# Side-chain replacements in a minibinder against a bacterial immunity protein 63 domain

The surface covered by the binder spanned helices, strands and loops of its target, a bacterial immunity protein 63 domain-containing protein. It mixed exposed hydrophobic side chains with acidic and basic ones. All structures and binding effects described here were computed, and none was measured.

Target sequence: MNSHSLSEIKREIEQIGRRLGCPRNCLPTFGFSEDFGCPHIEVNASGLHYVVVERGVELERKTTHDLNDLLYIVFEAVTFSMAGDYELKHRIPGQDSRRILFRRQLELLGSVDADWVTRLRQDQHKILACNPFNDGVESAR

Starting binder, 63 residues: SIERMIRYGFKNLVGYGSIFNVFIDEFRKLSTDEEKKEFVKSFVERYKDEIKGFEKYFPFFLE

This is the structural model for those sequences.
């Protein structure tokens, strides 16, 4: 049994989205799926769920009982999307796009929660450990 | 919109460095929804053997 209602979660997510200035379509839907790879939030006896559905198939389901953890999951995805849009507008030719994207994502998330920034840095580090920055993207010679 | 529909797949490419960079570099040059749809279909076909389960990242565009 959860101590958090869908209405409470919706209110919290929308409030944080306003602080970020994110477009409404970057936020998940609440209690229903839009399909098309778009995320939605479910709340039931099993917990708080972040769910992605594509063509009627669940591609991802992340379950937690901790509201803060759910909010991180949502806003890590939201800030990734916002940072991707930012990188497209500020792209440096020949530079790994993840340099600008990851830096911007940390800035955006840091405007919301400093502890989430620590978590995000660790997640970014894991990605880079396996795939370091490579500034030779245009190398189709 | 197409941008919204690709967010999940795009985010999942971030761990495939060079492939991620090819995607974003080519996608930014496109202006119409039709160009974007065709790009994603061809991109999935191009890299499906290099990423296990790649069709799951963009299944809407595999038709």

The binder's first helix ran from target N25 and E34 past E76 to F80. Its second helix lay along target L88, R91 and S97, and its fourth reached target F36 and E54. Each variant was built on the working design, the best found up to that point, and compared with it.

## R4→H and N21→Y

Binder R4 formed a salt bridge with target E34 and a hydrogen bond to the N25 backbone, while binder N21 hydrogen-bonded to target D96 and S97. Predicted affinity decreased with the two replacements. H4 rested against target G37 and C38, and Y21 only grazed target R91 and S97. Losing polar bonds at both sites was the likely cost.

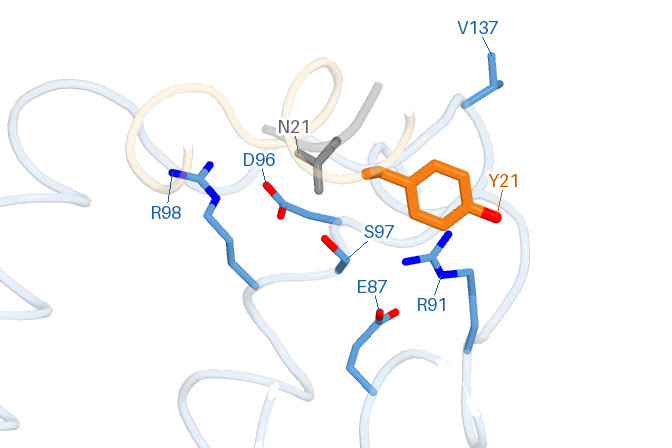
N21→Y near target R91, D96 and S97, with the old side chain gray, the new one orange and target residues blue. Dashes in these pictures mark polar contacts in a single prediction; the text counts only contacts that most of the models share.

## S18→N and P59→S

Binder S18 had no steady partner, and P59 lay against target E54. The variant was expected to be a stronger binder and became the working design. S59 hydrogen-bonded to target E54 and R55, whereas N18 only brushed the target. Binder K56 and Y57 also reached target L59, and binder Y8 gained a hydrogen bond to target E60. Serine offers a backbone NH and a hydroxyl that proline lacks, which may have seated the fourth helix better, although neither replacement was tested alone.

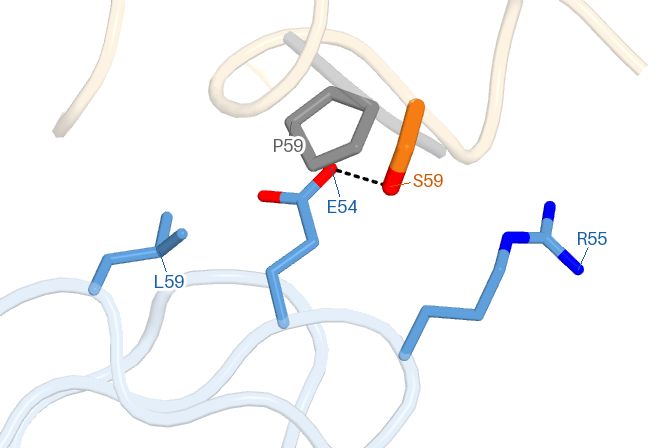
P59→S beside target E54, R55 and L59.

## Y8→W and E63→Q

Binder Y8 sat against target V52, L59 and E60, hydrogen-bonding to the last, and binder E63 skimmed target R55. The pair was expected to reduce affinity. Both new residues kept those contacts, but binder Y57 left target L59, perhaps displaced by the larger indole ring.

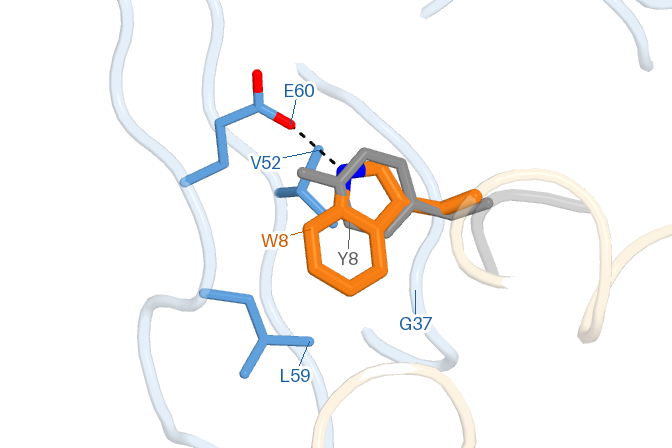
Y8→W among target V52, L59 and E60.

## Y8→W and K37→R

The same replacement beside target V52, L59 and E60 was paired with one at binder K37, which had no stable target contact. Predicted affinity decreased sharply. W8 made no hydrogen bond to target E60, and binder K56 and Y57 lost target L59, although binder N18 gained a bond to target N134. Since R37 stayed off the interface, tryptophan was the likelier cause.

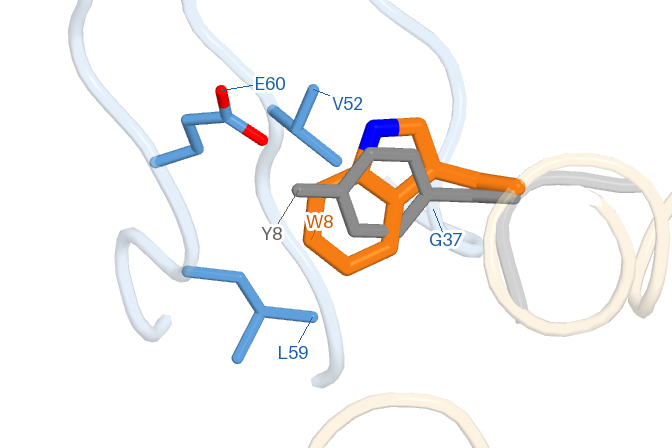
Y8→W with target G37, V52, L59 and E60.

## Y8→W and F39→Y

Binder Y8, the partner of target E60, was next replaced together with F39, which lay away from the interface. This variant was expected to be a much weaker binder. Y39 found no partner, and the hydrogen bond to target E60 disappeared, as did one from binder R7 to target N25. A poorer fit of the first helix may have been responsible.

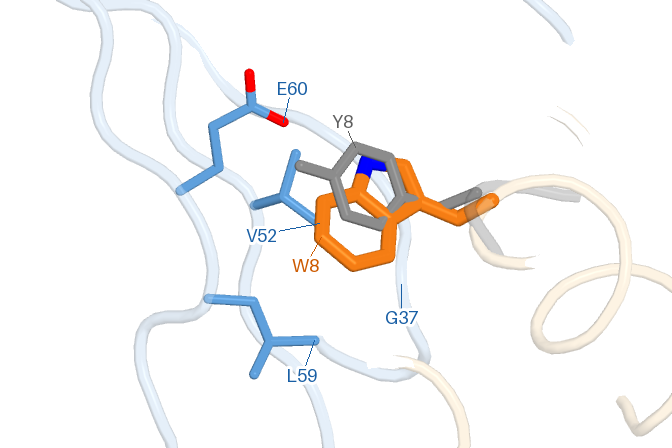
Y8→W against target V52, L59 and E60.

## R4→P, Y8→W and R28→Y

Binder R4 engaged target N25 and E34, Y8 bonded to target E60, and R28 lay against target L88 and R91. Together, the replacements were expected to reduce affinity. P4 lost the arginine's bonds, W8 shifted toward target Y50 without bonding to E60, and Y28 retained only target L88. Proline may also have disturbed the first helix.

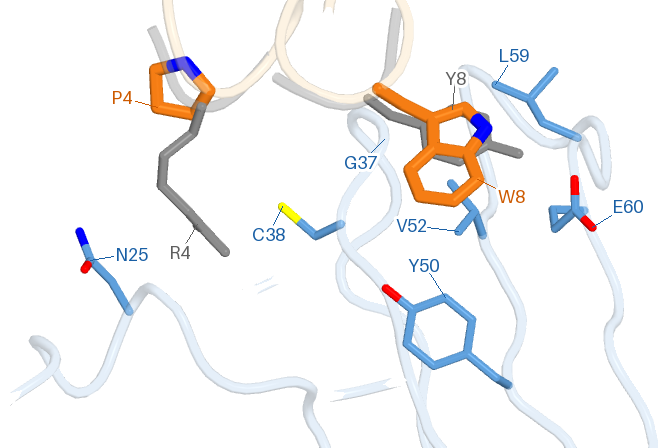
Y8→W and R4→P near target N25, Y50, V52 and E60.

## Y16→R and G17→W

Binder loop residues Y16 and G17 lightly touched target N131, and G17 also approached target R98. A large decrease in predicted affinity followed their replacement. W17 leaned on target R98, R16 had no steady partner, and binder R7 traded its hydrogen bonds to target N25 and S81 for a salt bridge with D85. Bulk in place of a flexible glycine may have reshaped the loop and shifted the preceding helix.

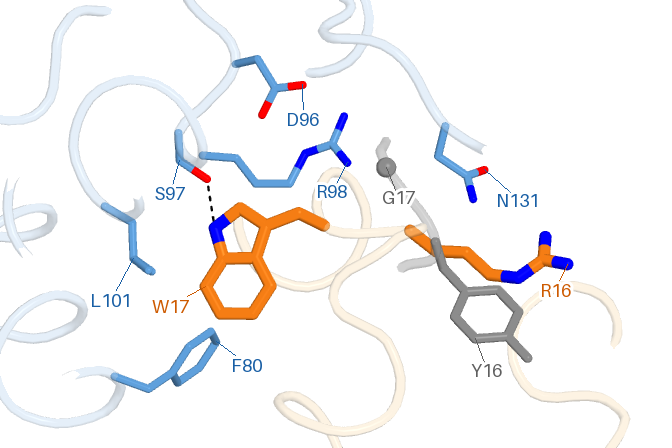
G17→W and Y16→R near target F80, R98 and N131.

## K11→R, E26→L and F60→K

Binder K11 formed a salt bridge with target E76, E26 grazed target A140, and F60 rested on target F36, E54 and R55. The combination was expected to reduce affinity greatly. The binder could not be placed reliably, so its new contacts were unknown. Loss of aromatic packing at position 60 was one possible cause.

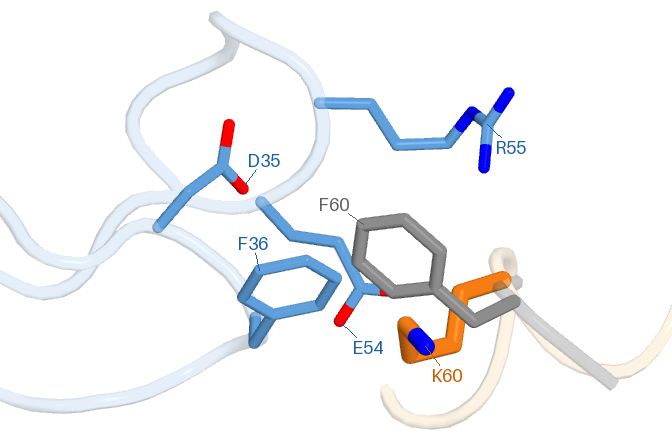
F60→K with target F36, E54 and R55.

## F10→L, K11→R and Y57→E

Binder F10 and K11 both met target F80, K11 also paired with target E76, and Y57 contacted target L59. Predicted affinity decreased. L10 and E57 made only faint contact, while R11 kept the salt bridge but came near positively charged target K62. Thinner hydrophobic packing and charge repulsion may both have contributed.

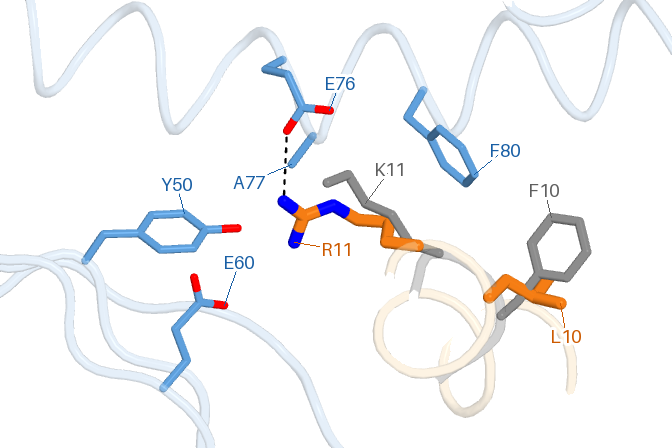
K11→R and F10→L beside target E76, A77 and F80.

## R7→L and G15→I

Binder R7 hydrogen-bonded to target N25 and S81, and the G15 backbone bonded to target N131. A much weaker binder was expected from this pair. I15 kept the backbone bond and added contact with target I127, but L7 lost touch with the target. Leucine is shorter and nonpolar, so the missing arginine bonds probably mattered, although the loop may also have needed its glycine.

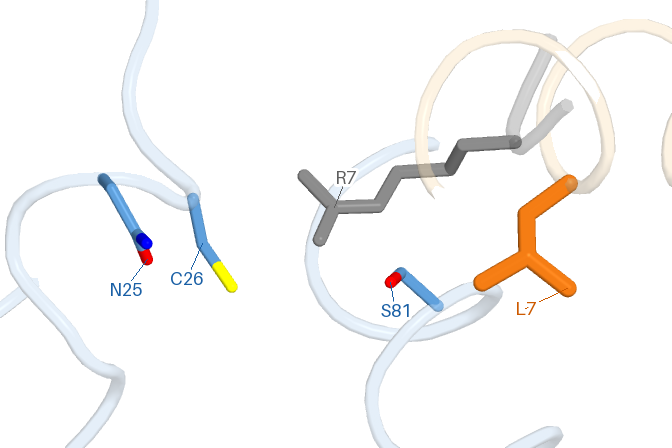
R7→L near target N25, C26 and S81.

## K11→E and N18→D

Binder K11 paired with target E76 while lying across A77 and F80, and binder N18 skimmed target N134 and E138. Predicted affinity decreased steeply. E11 retained only target F80, while D18 gained a hydrogen bond to target N134. Exchanging a salt bridge for an acid near target E76 was the most plausible penalty.

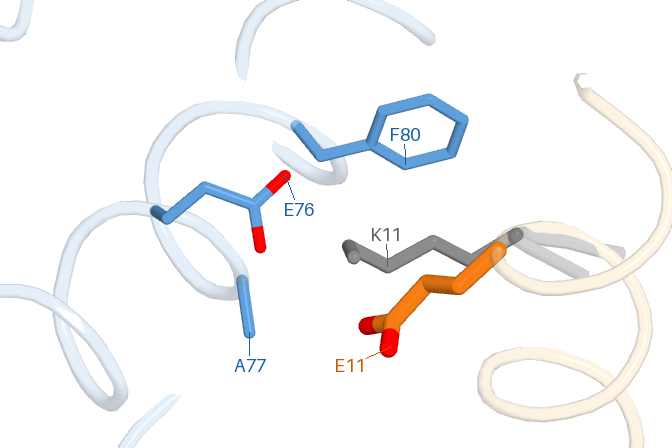
K11→E beside target E76, A77 and F80.

## V14→I, D25→E and R28→M

Binder V14 nestled among target F80, R98 and F102, D25 formed a salt bridge with target R91, and R28 touched target L88 and R91. These replacements were expected to reduce affinity substantially. I14 and E25 preserved their contacts, and M28 kept target L88. Farther away, binder S59 lost its hydrogen bonds to target E54, and binder R7 lost one to target N25. Extra bulk may have shifted the binder, but the local contacts offered no clear explanation.

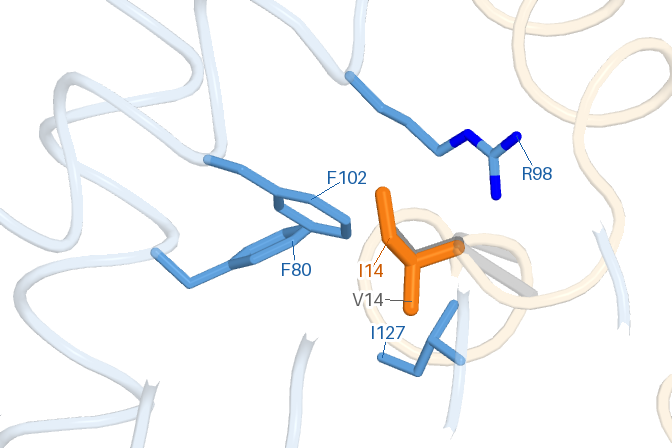
V14→I among target F80, R98, F102 and I127.

## K11→R, D25→I and K29→M

Binder K11 and D25 formed salt bridges with target E76 and R91, respectively, while binder K29 had no lasting contact. The variant was expected to be a far weaker binder. I25 still touched target R91 but could not pair with its charge, and R11 kept target E76 while again approaching K62. Poorer charge matching was the likely reason.

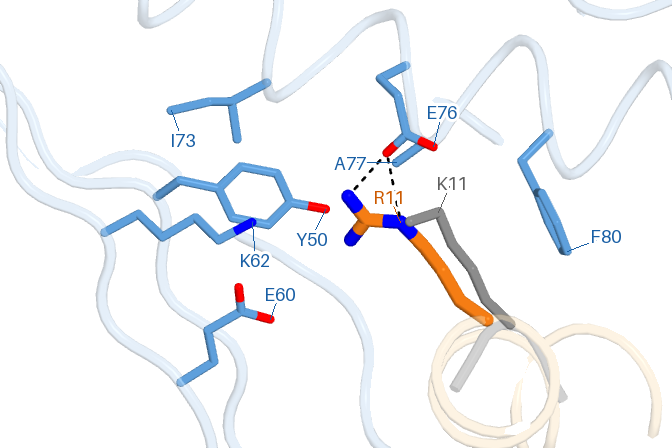
K11→R with target K62, E76 and F80.

## I24→V, R28→Y and E63→Q

Binder I24 contacted target S97, R28 lay on target L88 close to the like-charged R91, and E63 grazed target R55. Predicted affinity increased, and this variant became the working design. Y28 kept target L88 without the charge conflict, Q63 hydrogen-bonded to target R55, and V24 made only light contacts. Relieved repulsion and the new bond may have outweighed a lost backbone bond from binder V14 to target R98, but no single replacement could be credited.

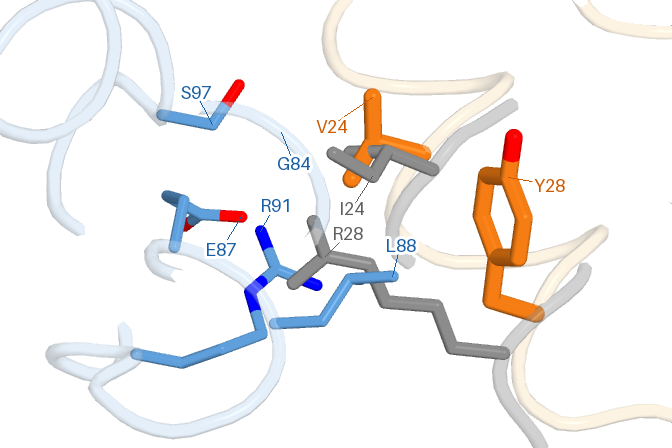
I24→V and R28→Y near target L88, R91 and S97.

## R4→P and Y8→W

In the new working design, binder R4 still bonded to target N25 and E34, and Y8 to target E60. Replacing both was expected to reduce affinity. W8 kept the tyrosine's contacts, but P4 hardly reached the target, binder R7 lost target S81, and binder Y57 lost target L59. Weaker anchoring at the start of the first helix probably contributed.

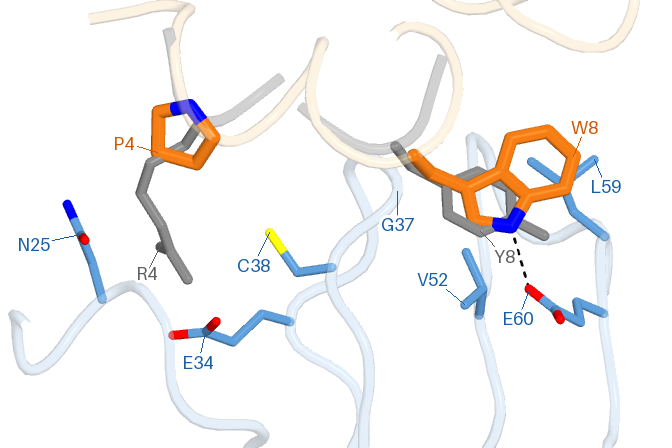
Y8→W and R4→P with target N25, E34, L59 and E60.

## V22→I and F27→Y

Binder V22 brushed target R141, and F27 had no regular partner on the target. Predicted affinity decreased markedly. I22 gained contact with target E138 and A140, while binder R7 gave up its bonds to target N25 and paired with D85. The local contacts did not explain the result, though the added hydroxyl may have disturbed the binder's own packing.

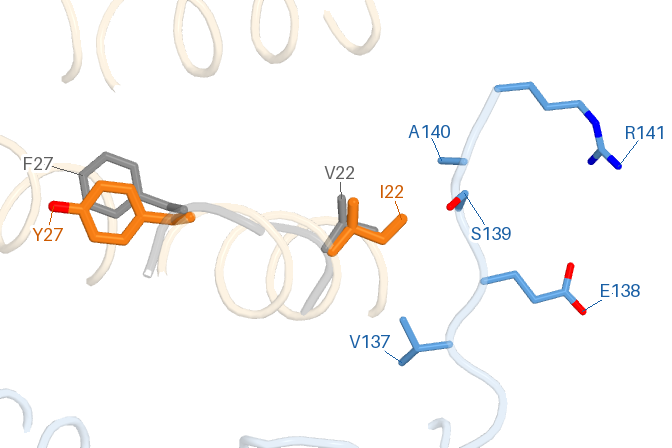
V22→I and F27→Y with target E138, A140 and R141.

## Y8→W, R46→K and Q63→E

Binder Y8, R46 and Q63 hydrogen-bonded to target E60, the R141 backbone and R55, respectively. The result was expected to be a much weaker binder. W8 held its bond, but K46 and E63 made only glancing contact, and binder R7 lost target S81. The accumulated loss of hydrogen bonds may have added to any cost of tryptophan.

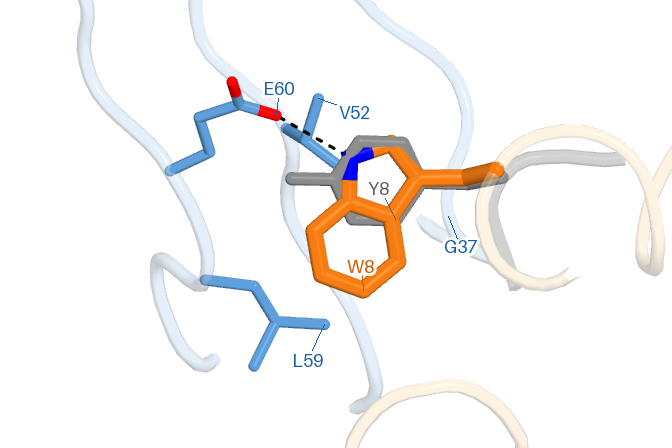
Y8→W beside target V52, L59 and E60.

## I2→M and Y8→W

Binder I2 made no steady target contact, whereas Y8 lay on target V52, L59 and E60. Predicted affinity decreased greatly. M2 stayed off the interface and W8 kept the hydrogen bond, yet binder K56 and Y57 lost target L59, and the binder S59 backbone released target E54. This suggested that tryptophan could unsettle neighboring contacts even when its own survived.

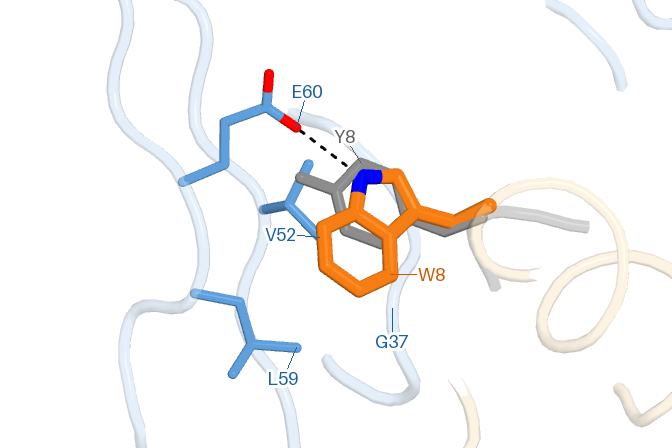
Y8→W near target G37, V52, L59 and E60.

## The final design

The best design carried S18→N, I24→V, R28→Y, P59→S and E63→Q. It was expected to be a much stronger binder than the starting design, and its interface was predicted with confidence.

Final sequence: SIERMIRYGFKNLVGYGNIFNVFVDEFYKLSTDEEKKEFVKSFVERYKDEIKGFEKYFSFFLQ

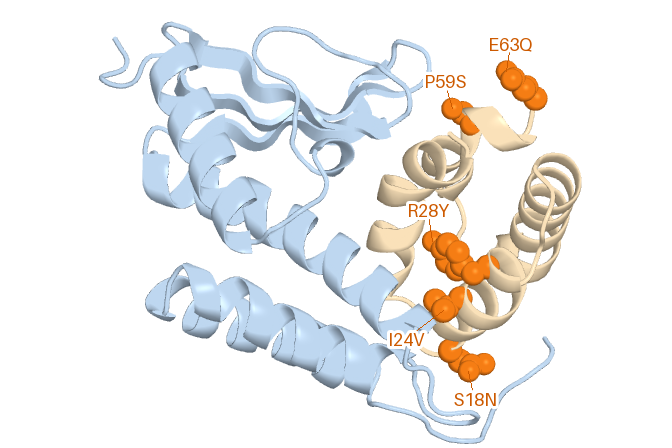
The final complex, with the target pale blue, the binder pale orange and side chains that differ from the start as orange spheres.

## What this target wants from a binder

Because replacements came in groups, preferences at single positions remained inferences. On the first helix, the predictions favored long, basic side chains: R4 for target N25 and E34, R7 for target N25 and S81, and K11 for target E76. Binder F10, V14 and F20 supplied hydrophobic cover for target F80, and Y8 suited the target strands at V52, L59 and E60.

On the second helix, they favored polar N21 for target D96 and S97, acidic D25 for target R91, and uncharged Y28 over target L88, the last in combination with V24 and Q63. Toward the C terminus, they favored hydrogen bonds from binder R46, S59 and Q63 to target R141, E54 and R55, respectively, with aromatic Y57 and F60 against target L59 and F36.

The predictions argued most consistently against tryptophan at position 8, since every variant carrying it fared worse. They also disfavored variants that removed the first helix's arginines, put glutamate or arginine at position 11, removed the charge at 25, or placed bulky residues at glycines 15 and 17. A new local contact was a poor guide when established hydrogen bonds were lost elsewhere.